Engineer: A tyrosine sits on a helix of this target, with proline-rich loops nearby. The protein is a sulfite reductase from an unclassified Thermopetrobacter, possibly just one domain, and the binder is a nanobody.

Target sequence: MPTTIQHIIHPGATSDTPEFPDAPPEWSPAMAVERAKELGIEMTDEIREVIRVLQGAYRDEPEPPLRRLHDALEGRFAKQGGVKHLYAVFGRGPITAGCYLAGLQPPAGAVDQGFGSVA

Starting nanobody: QVQLQESGGGLVQPGGSLRLSCAASGSTSGYIIRGWYRQAPGKQREPVAISLNSGTTAYAEPVKGRFTISRDNAQNKVYLQMNSLKPEDTAVYYCWLRGRTPRIQSWGQGTQVTVSS

The predicted pose of the binder on its target:
């Protein structure tokens, strides 16, 4: 990866194919693919759209509450069945897993302090 | 929002050194990049050095090997050690914090660095 300051802080702005305009610093689509493989999740166009929605929510505020992320996903995927559909697609809590793929810190209420995600 | 105050600027001879400091007051929890920009007279403000929470650092080409960014997270401070200074380094230097997106950023007021014999 090129290591100029601009490439590090604005990866979405320096891409020839700006699929992820709101990508956080140091994030790349290759990172998301590797993380999906780690979690046993197939990287589909639908998963990429989840990443874009989550990255967009973090563009608008630095620490979006769980409700904001839930509502953003529910709205975007309403025709497919909303967040319930995404649970099936991810095989686990889609907000925590989606944030992991997207290079984002999930909100505290999304993560069970045990060994699983509750959202 | 966070308030940033730079210090350590001044007049120095070519080949000299300066250490800039930036103190942050207020919460920095939404910020993941600390850095320095500079603006010379008649030029655009340009990045000089960054330090990310991940430990990644990066420098603009004209300052590589001469400038070092460091941080003290416990005291909410960021430093820029500037060695082997050249007249071309003359500029106002700005402390800068950035969140995950460009909408989330904060700037200091700047400190003047003048390199002249």
């Amino acid at each position: 990866m090129p290591t100029t300051i601009q490439h590090i802080i604005h990866p979405g702005a320096t891409s020839d194919t700006p699929e992820f305009p709101d990508a956080p610093p140091e994030w790349s689509p290759a990172m998301a693919v590797e993380r999906a493989k780690e979690l046993g999740i197939e990287m589909t166009d639908e998963i990429r759209e989840v990443i874009r929605v989550l990255q967009g929510a973090y563009r608008d505020e630095p620490e979006p509450p769980l409700r904001r992320l839930h509502d953003a996903l529910e709205g975007r995927f309403a025709k497919q069945g909303g967040v319930k559909h995404l649970y099936a697609v991810f095989g686990r809590g889609p907000i925590t897993a989606g944030c992991y793929l997207a290079g984002l810190q999930p909100p505290a209420g999304a993560v069970d302090q045990g060994f699983g995600s509750v959202a | 929002q966070v308030q940033l105050q730079e210090s350590g600027g001044g007049l120095v001879q070519p080949g000299g050194s300066l250490r800039l400091s930036c103190a942050a007051s207020g919460s920095t929890s939404g910020y993941i990049i600390r850095g320095w920009y500079r603006q010379a007279p008649g030029k655009q403000r340009e990045p000089v050095a960054i330090s990310l929470n991940s430990g990644t650092t990066a420098y603009a080409e004209p300052v590589k090997g001469r400038f070092t960014i460091s941080r003290d997270n416990a005291q909410n401070k960021v430093y820029l050690q500037m060695n082997s200074l050249k007249p071309e380094d003359t500029a106002v230097y700005y402390c800068w914090l950035r969140g995950r997106t460009p909408r989330i950023q904060s700037w200091g007021q700047g400190t003047q660095v003048t390199v002249s014999s």

What should I know before the first candidate?

Analyst: All structures and binding effects here are computed, not measured. Numbering runs sequentially along each chain, without an antibody scheme. Substitutions are always in the binder, which starts without a reliably predicted pose.

Engineer: What do A58→S in CDR2 and T101→I in CDR3 do?

Analyst: Predicted binding is weaker. One adds a hydroxyl and the other removes one, but with no dependable pose before or after, contacts cannot explain it.

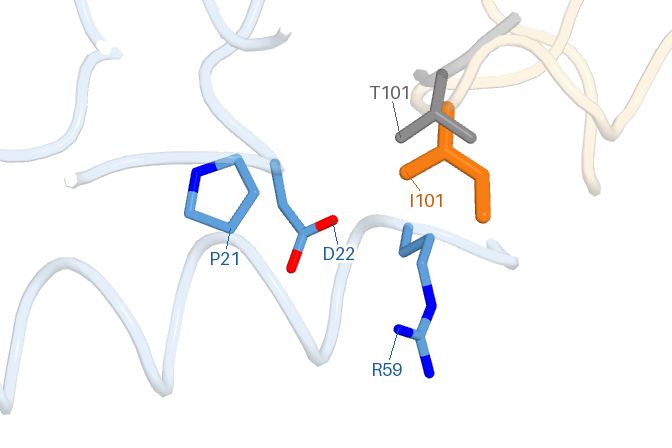
T101→I near target P21, D22 and R59, with the old binder overlaid on the new pose, the old side chain gray, the new orange and target residues blue. Here and below, any dashes link polar atoms that lie close in one sampled model; the text follows the consensus of the predictions, so the two can differ.

Engineer: And I33→W in CDR1 with Y59→M in CDR2?

Analyst: This candidate scores below the start. Moving aromatic bulk from one loop to the other leaves the pose uncertain, so the cause is unclear.

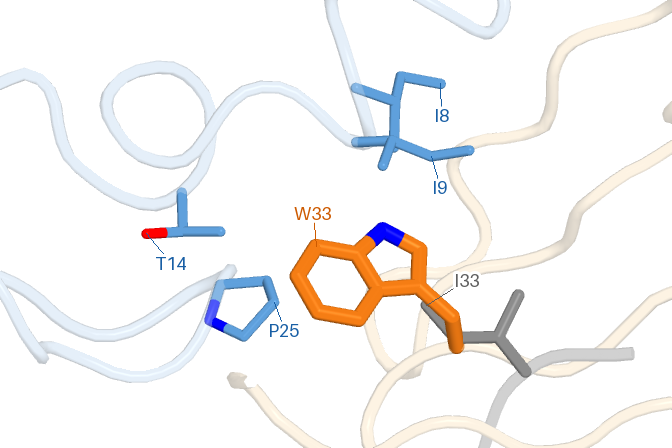
I33→W with target I8, I9, T14 and P25.

Engineer: What about R100→Y and I104→S, both in CDR3?

Analyst: Predicted binding is far stronger, and both are carried forward. A credible pose emerges: binder Y100 lies against target P24, Y58 and L104 and hydrogen-bonds to the backbone of Q105, while binder S104 touches target P62. An aromatic ring plausibly suits that largely nonpolar patch better than a charged arginine, though the two substitutions share the credit.

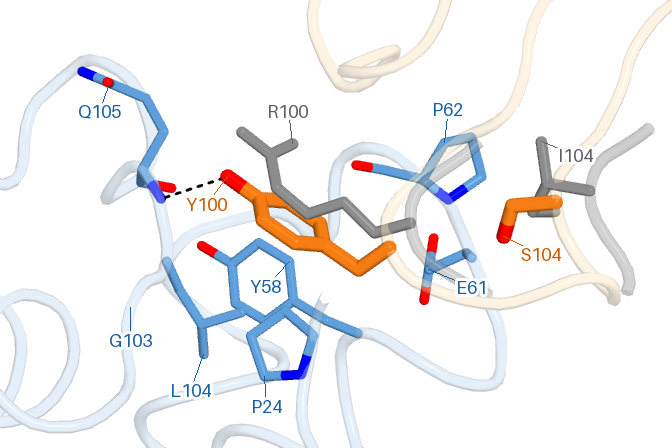
R100→Y and I104→S with target P24, Y58, P62, L104 and Q105.

Engineer: Building on that, S29→K in CDR1 and A58→L?

Analyst: The pair is predicted to be advantageous and joins the best design so far. The serine only grazed target E63, whereas lysine rests against it. The alanine hardly reached target T3, I5 and I8, whereas leucine packs against T3 and I5. Longer side chains probably close gaps at both spots.

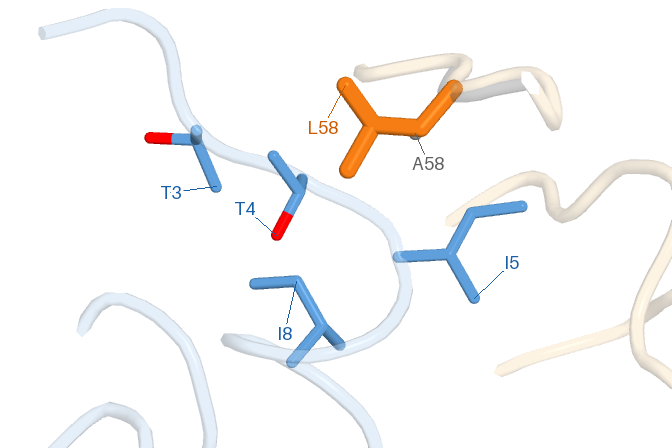
A58→L with target T3, T4, I5 and I8.

Engineer: How do I50→L in CDR2 and Y100→F fare?

Analyst: They are predicted to destabilize the complex greatly, and the pose becomes unreliable. Binder I50 had contacted target I5 and I8, and phenylalanine lacks the hydroxyl with which Y100 could bond to target Q105. Either the altered branching or the missing hydroxyl might matter.

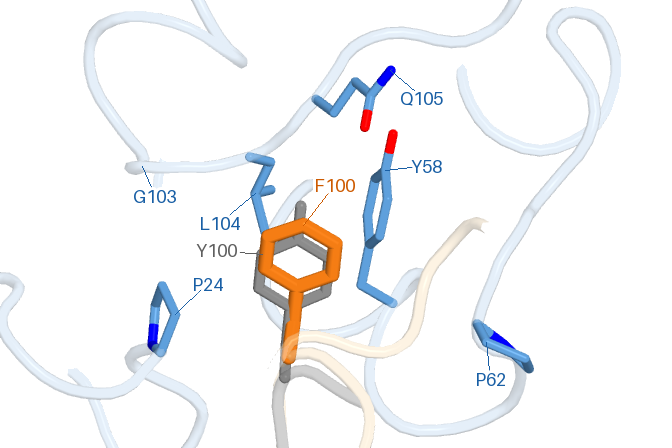
Y100→F with target P24, Y58, L104 and Q105.

Engineer: Take G30→Q in CDR1 with L58→T.

Analyst: The predicted effect is strongly negative. Binder Q30 gains packing and a backbone hydrogen bond with target E63, which glycine scarcely touched, and T58 meets target I5 and I8 instead of T3 and I5. But binder S27, Y31 and T101 lose contacts with target E63, P62 and R59, respectively. New contacts may simply be displacing more useful ones.

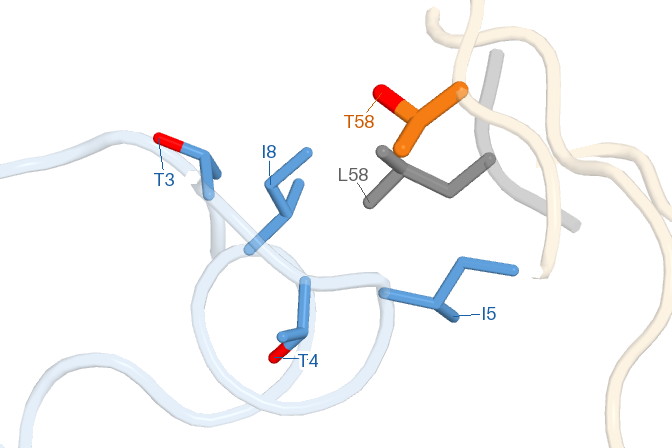
L58→T with target T3, I5 and I8.

Engineer: What happens with T101→G alone?

Analyst: It is predicted to stabilize the complex, so it is kept. Threonine leaned on target R59 and hydrogen-bonded to its backbone; glycine instead forms a backbone-to-backbone bond with target Y58. Shedding the side chain probably lets the loop settle closer. Binder K29 also gains a salt bridge to target E63, and I33 reaches target P25, although a few other contacts go.

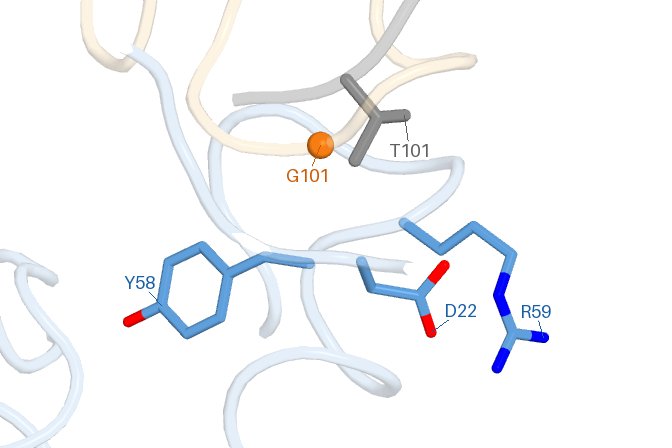
T101→G with target D22, Y58 and R59.

Engineer: And S54→Y in CDR2 plus S104→K?

Analyst: Predicted binding is much weaker. Binder S54 hydrogen-bonded to target E26; tyrosine keeps a backbone bond there and reaches target M31 and R35. Binder S104 had a backbone bond with target R59 and touched D60 and E61; lysine moves to P62 and forms a salt bridge with E63. The pose shifts and binder K29 loses its own bridge, so the two lysines may be competing for one glutamate.

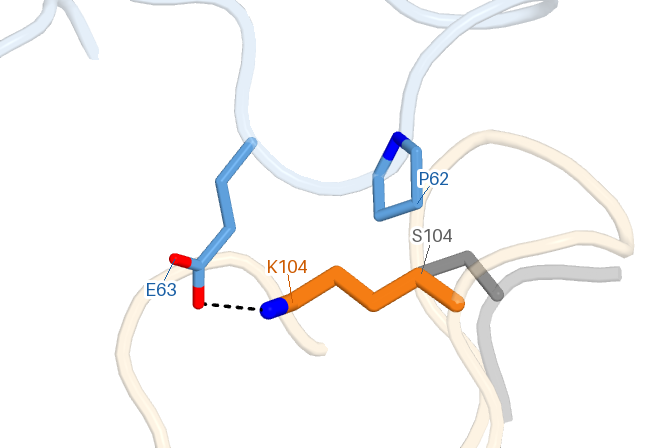
S104→K with target P62 and E63, the old binder overlaid on the new pose.

Engineer: What does Y31→P do in CDR1?

Analyst: It is predicted to be very damaging. The tyrosine rested on target P62, and proline makes no consistent contact. Binder K29 loses its salt bridge and T56 its hydrogen bond to target E26. This single substitution shows that the position matters, whether through the ring's packing or because proline constrains the loop.

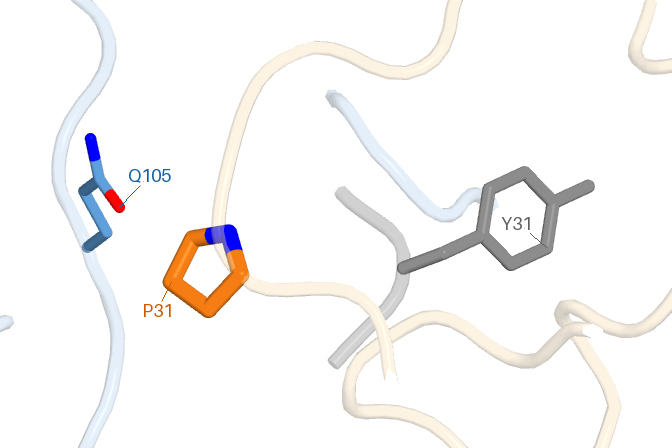
Y31→P with target Q105, the old binder overlaid on the new pose.

Engineer: Suppose we take S54→R and Y100→L.

Analyst: That scores far below the best design so far. Binder R54 still bonds to target E26 through backbone, but brings its positive charge close to target R35. Leucine keeps target P24 and Y58, yet trades the tyrosine's contacts with G103, L104 and Q105 for D22, Q55 and R59. Charge repulsion and the uncovered loop are both plausible costs.

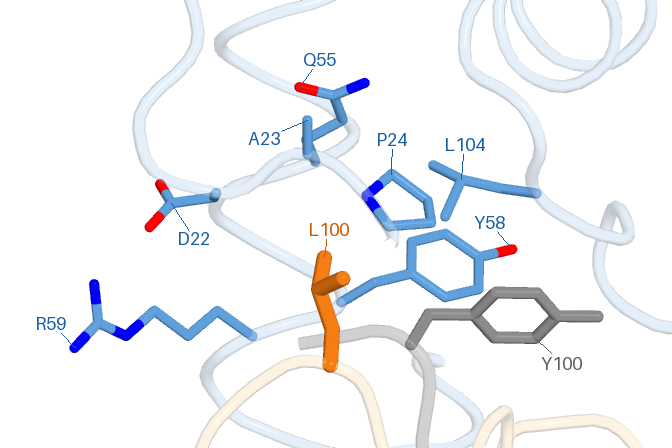
Y100→L with target D22, P24, Q55, Y58, R59 and L104.

Engineer: How about I33→Y with R98→L in CDR3?

Analyst: Predicted binding is far weaker. Binder I33 touched target I9 and P25; tyrosine touches I8 and P25 and hydrogen-bonds to E26, while binder L52 and S54 lose their hold on that glutamate. Binder R98 bonded to the backbone of target I9 and lay against P25, but leucine merely brushes I8 and P25. It probably lacks the reach, and its side chain cannot donate a hydrogen bond.

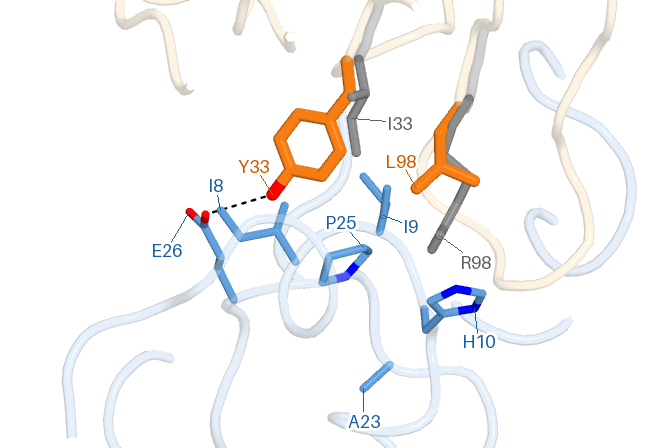
I33→Y and R98→L with target I8, I9, P25 and E26.

Engineer: And Y100→R together with G101→A?

Analyst: The predicted effect is severely negative. No trustworthy pose remains to show what replaces the ring's packing or the glycine's backbone bond to target Y58. Losing the ring, crowding the loop with a methyl group, or both could be responsible.

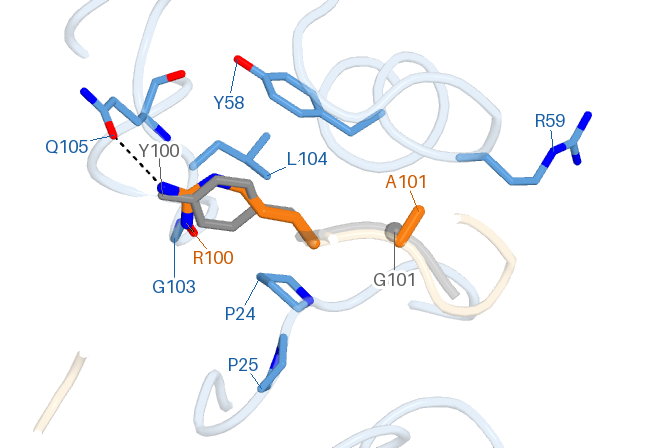
Y100→R and G101→A with target P24, Y58, R59 and L104.

Engineer: What comes of I50→M and L58→V?

Analyst: They are predicted to be tolerated, with essentially no change, and are not adopted. Methionine keeps target I5 and adds I9, while valine keeps I5 and gives up I8. Binder W96 loses target I9. This hydrophobic helix face seems to accept some reshuffling of nonpolar partners.

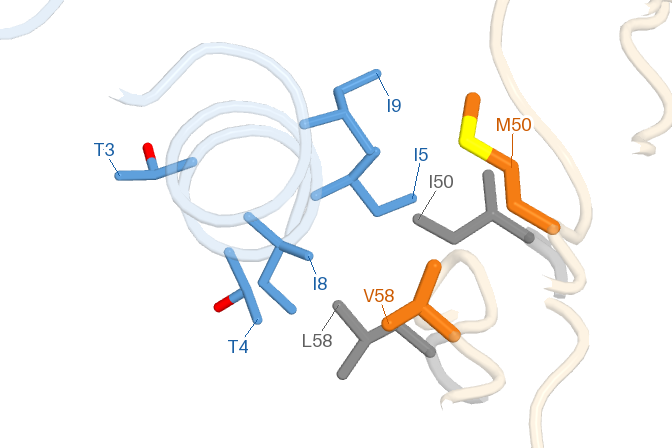
I50→M and L58→V with target I5, I8 and I9.

Engineer: Then L58→Y with Y100→E?

Analyst: These are predicted to destabilize the complex substantially. The binder's new tyrosine contacts target I8 and I9 rather than I5 and I8. Glutamate loses target P24 and Y58 and only skims G103 to Q105, as might be expected of a charge on a nonpolar patch. The pose moves, and binder S54, T56 and R98 all lose hydrogen bonds.

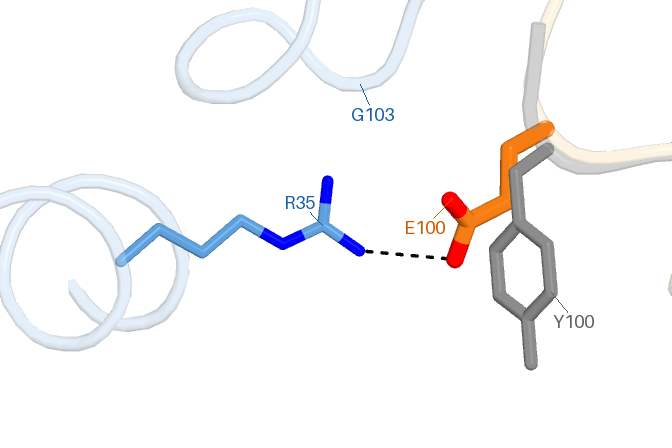
Y100→E with target R35 and G103, the old binder overlaid on the new pose.

Engineer: What about Y59→G and G101→N?

Analyst: The candidate scores well below the best design so far. Binder position 59 hardly touches target I5 either way. Asparagine bonds to target D22 and contacts R59, but the glycine's backbone bond to Y58 disappears, as does binder P102's packing on D22 and R59. That fits a loop with little room at 101, although glycine at 59 could also loosen the nanobody.

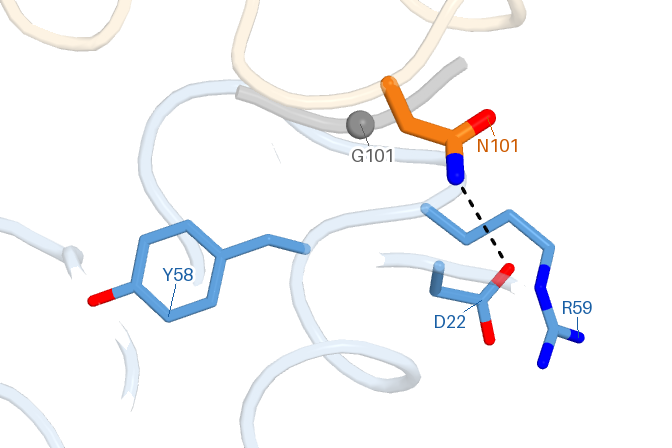
G101→N with target D22, Y58 and R59.

Engineer: How do I32→K in CDR1 and L52→F in CDR2 compare?

Analyst: They are predicted to be highly damaging. Binder I32 sat against target P25, while lysine finds no steady partner. Phenylalanine touches target I8 and E26 just as leucine did, but binder T56 loses its bond to E26 and K29 its salt bridge. Lost nonpolar packing and added bulk may both contribute.

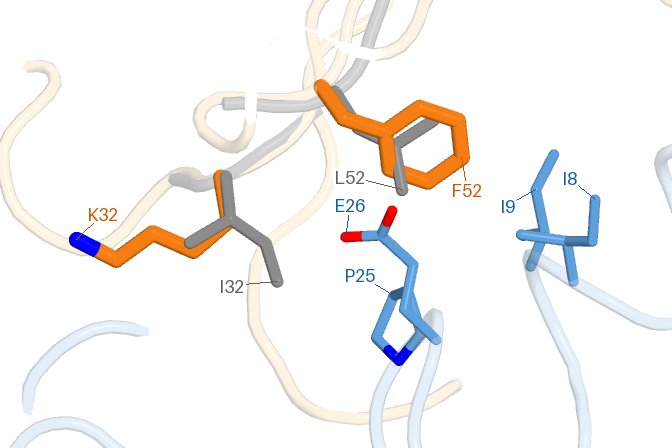
I32→K and L52→F with target I8, P25 and E26.

Engineer: And Y100→F paired with P102→E in CDR3?

Analyst: Predicted binding is much weaker. Phenylalanine contacts the same target residues as tyrosine. Binder P102 had packed against target D22 and R59, and glutamate hydrogen-bonds to H10 instead. Losing proline's packing and rigidity is a reasonable suspect, but phenylalanine appears in an earlier steep drop too, so the hydroxyl may also count.

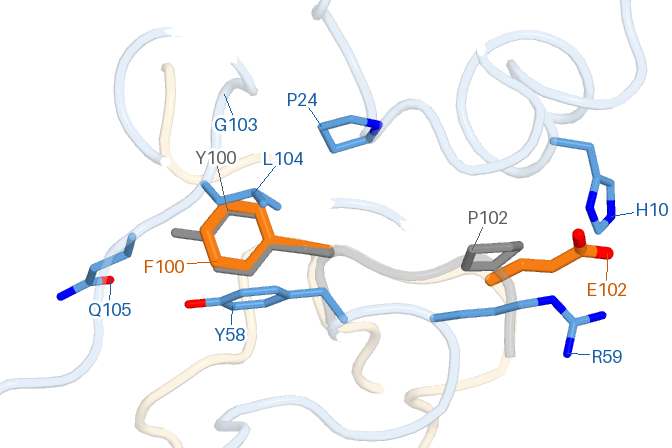
Y100→F and P102→E with target H10, P24, Y58 and R59.

Engineer: What do I50→V and Y100→R give?

Analyst: The predicted effect is sharply negative. Valine retains target I5 and adds I9. Arginine holds target P24 and Y58 but loses G103 to Q105, and binder K29 loses its salt bridge. Arginine apparently covers only part of the tyrosine's patch.

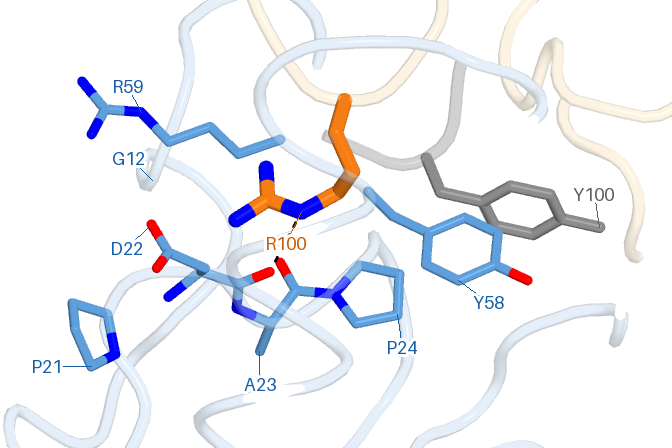
Y100→R with target D22, P24, Y58 and R59.

Engineer: Which design comes out on top?

Analyst: The one carrying S29→K, A58→L, R100→Y, T101→G and I104→S. Its predicted binding is far stronger than the start's, with a confidently modelled interface.

Final nanobody: QVQLQESGGGLVQPGGSLRLSCAASGSTKGYIIRGWYRQAPGKQREPVAISLNSGTTLYAEPVKGRFTISRDNAQNKVYLQMNSLKPEDTAVYYCWLRGYGPRSQSWGQGTQVTVSS

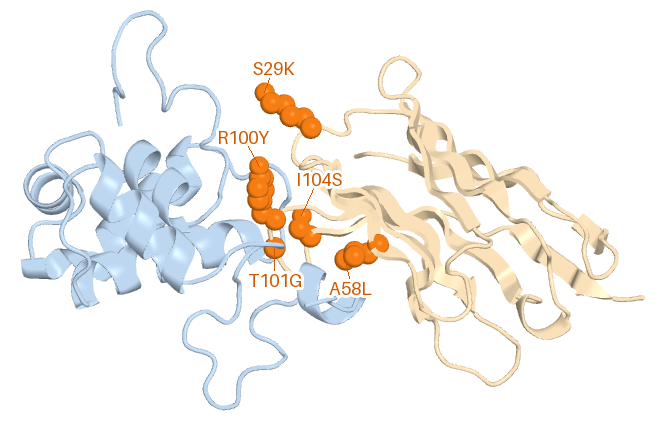
The final complex, target pale blue and binder pale orange, with side chains that differ from the start as orange spheres.

Engineer: So what does this target want from a binder?

Analyst: The predictions favor tyrosine at binder 100, spanning target P24, Y58 and G103 to Q105. Every candidate replacing it scores far below its parent, though each carries a second substitution. Glycine at 101, proline at 102 and a small serine at 104 suit a CDR3 that bonds backbone to backbone with target Y58 and R59.

Target I5, I8 and I9 favor medium-sized nonpolar partners at binder 33, 50, 52 and 58, with some latitude at 50 and 58. Around them, binder I32 covers target P25, R98 bonds to the backbone of target I9, and the small hydroxyl side chains of S54 and T56 engage target E26. At the other edge, binder Y31 rests on target P62 and K29 pairs with target E63.

The predictions argue against proline at binder 31 and, less directly, against charge at 32 or 100, a side chain at 101, bulk or positive charge at 54, and a second lysine aimed at target E63. Above all, they favor preserving this network over adding a contact that displaces part of it.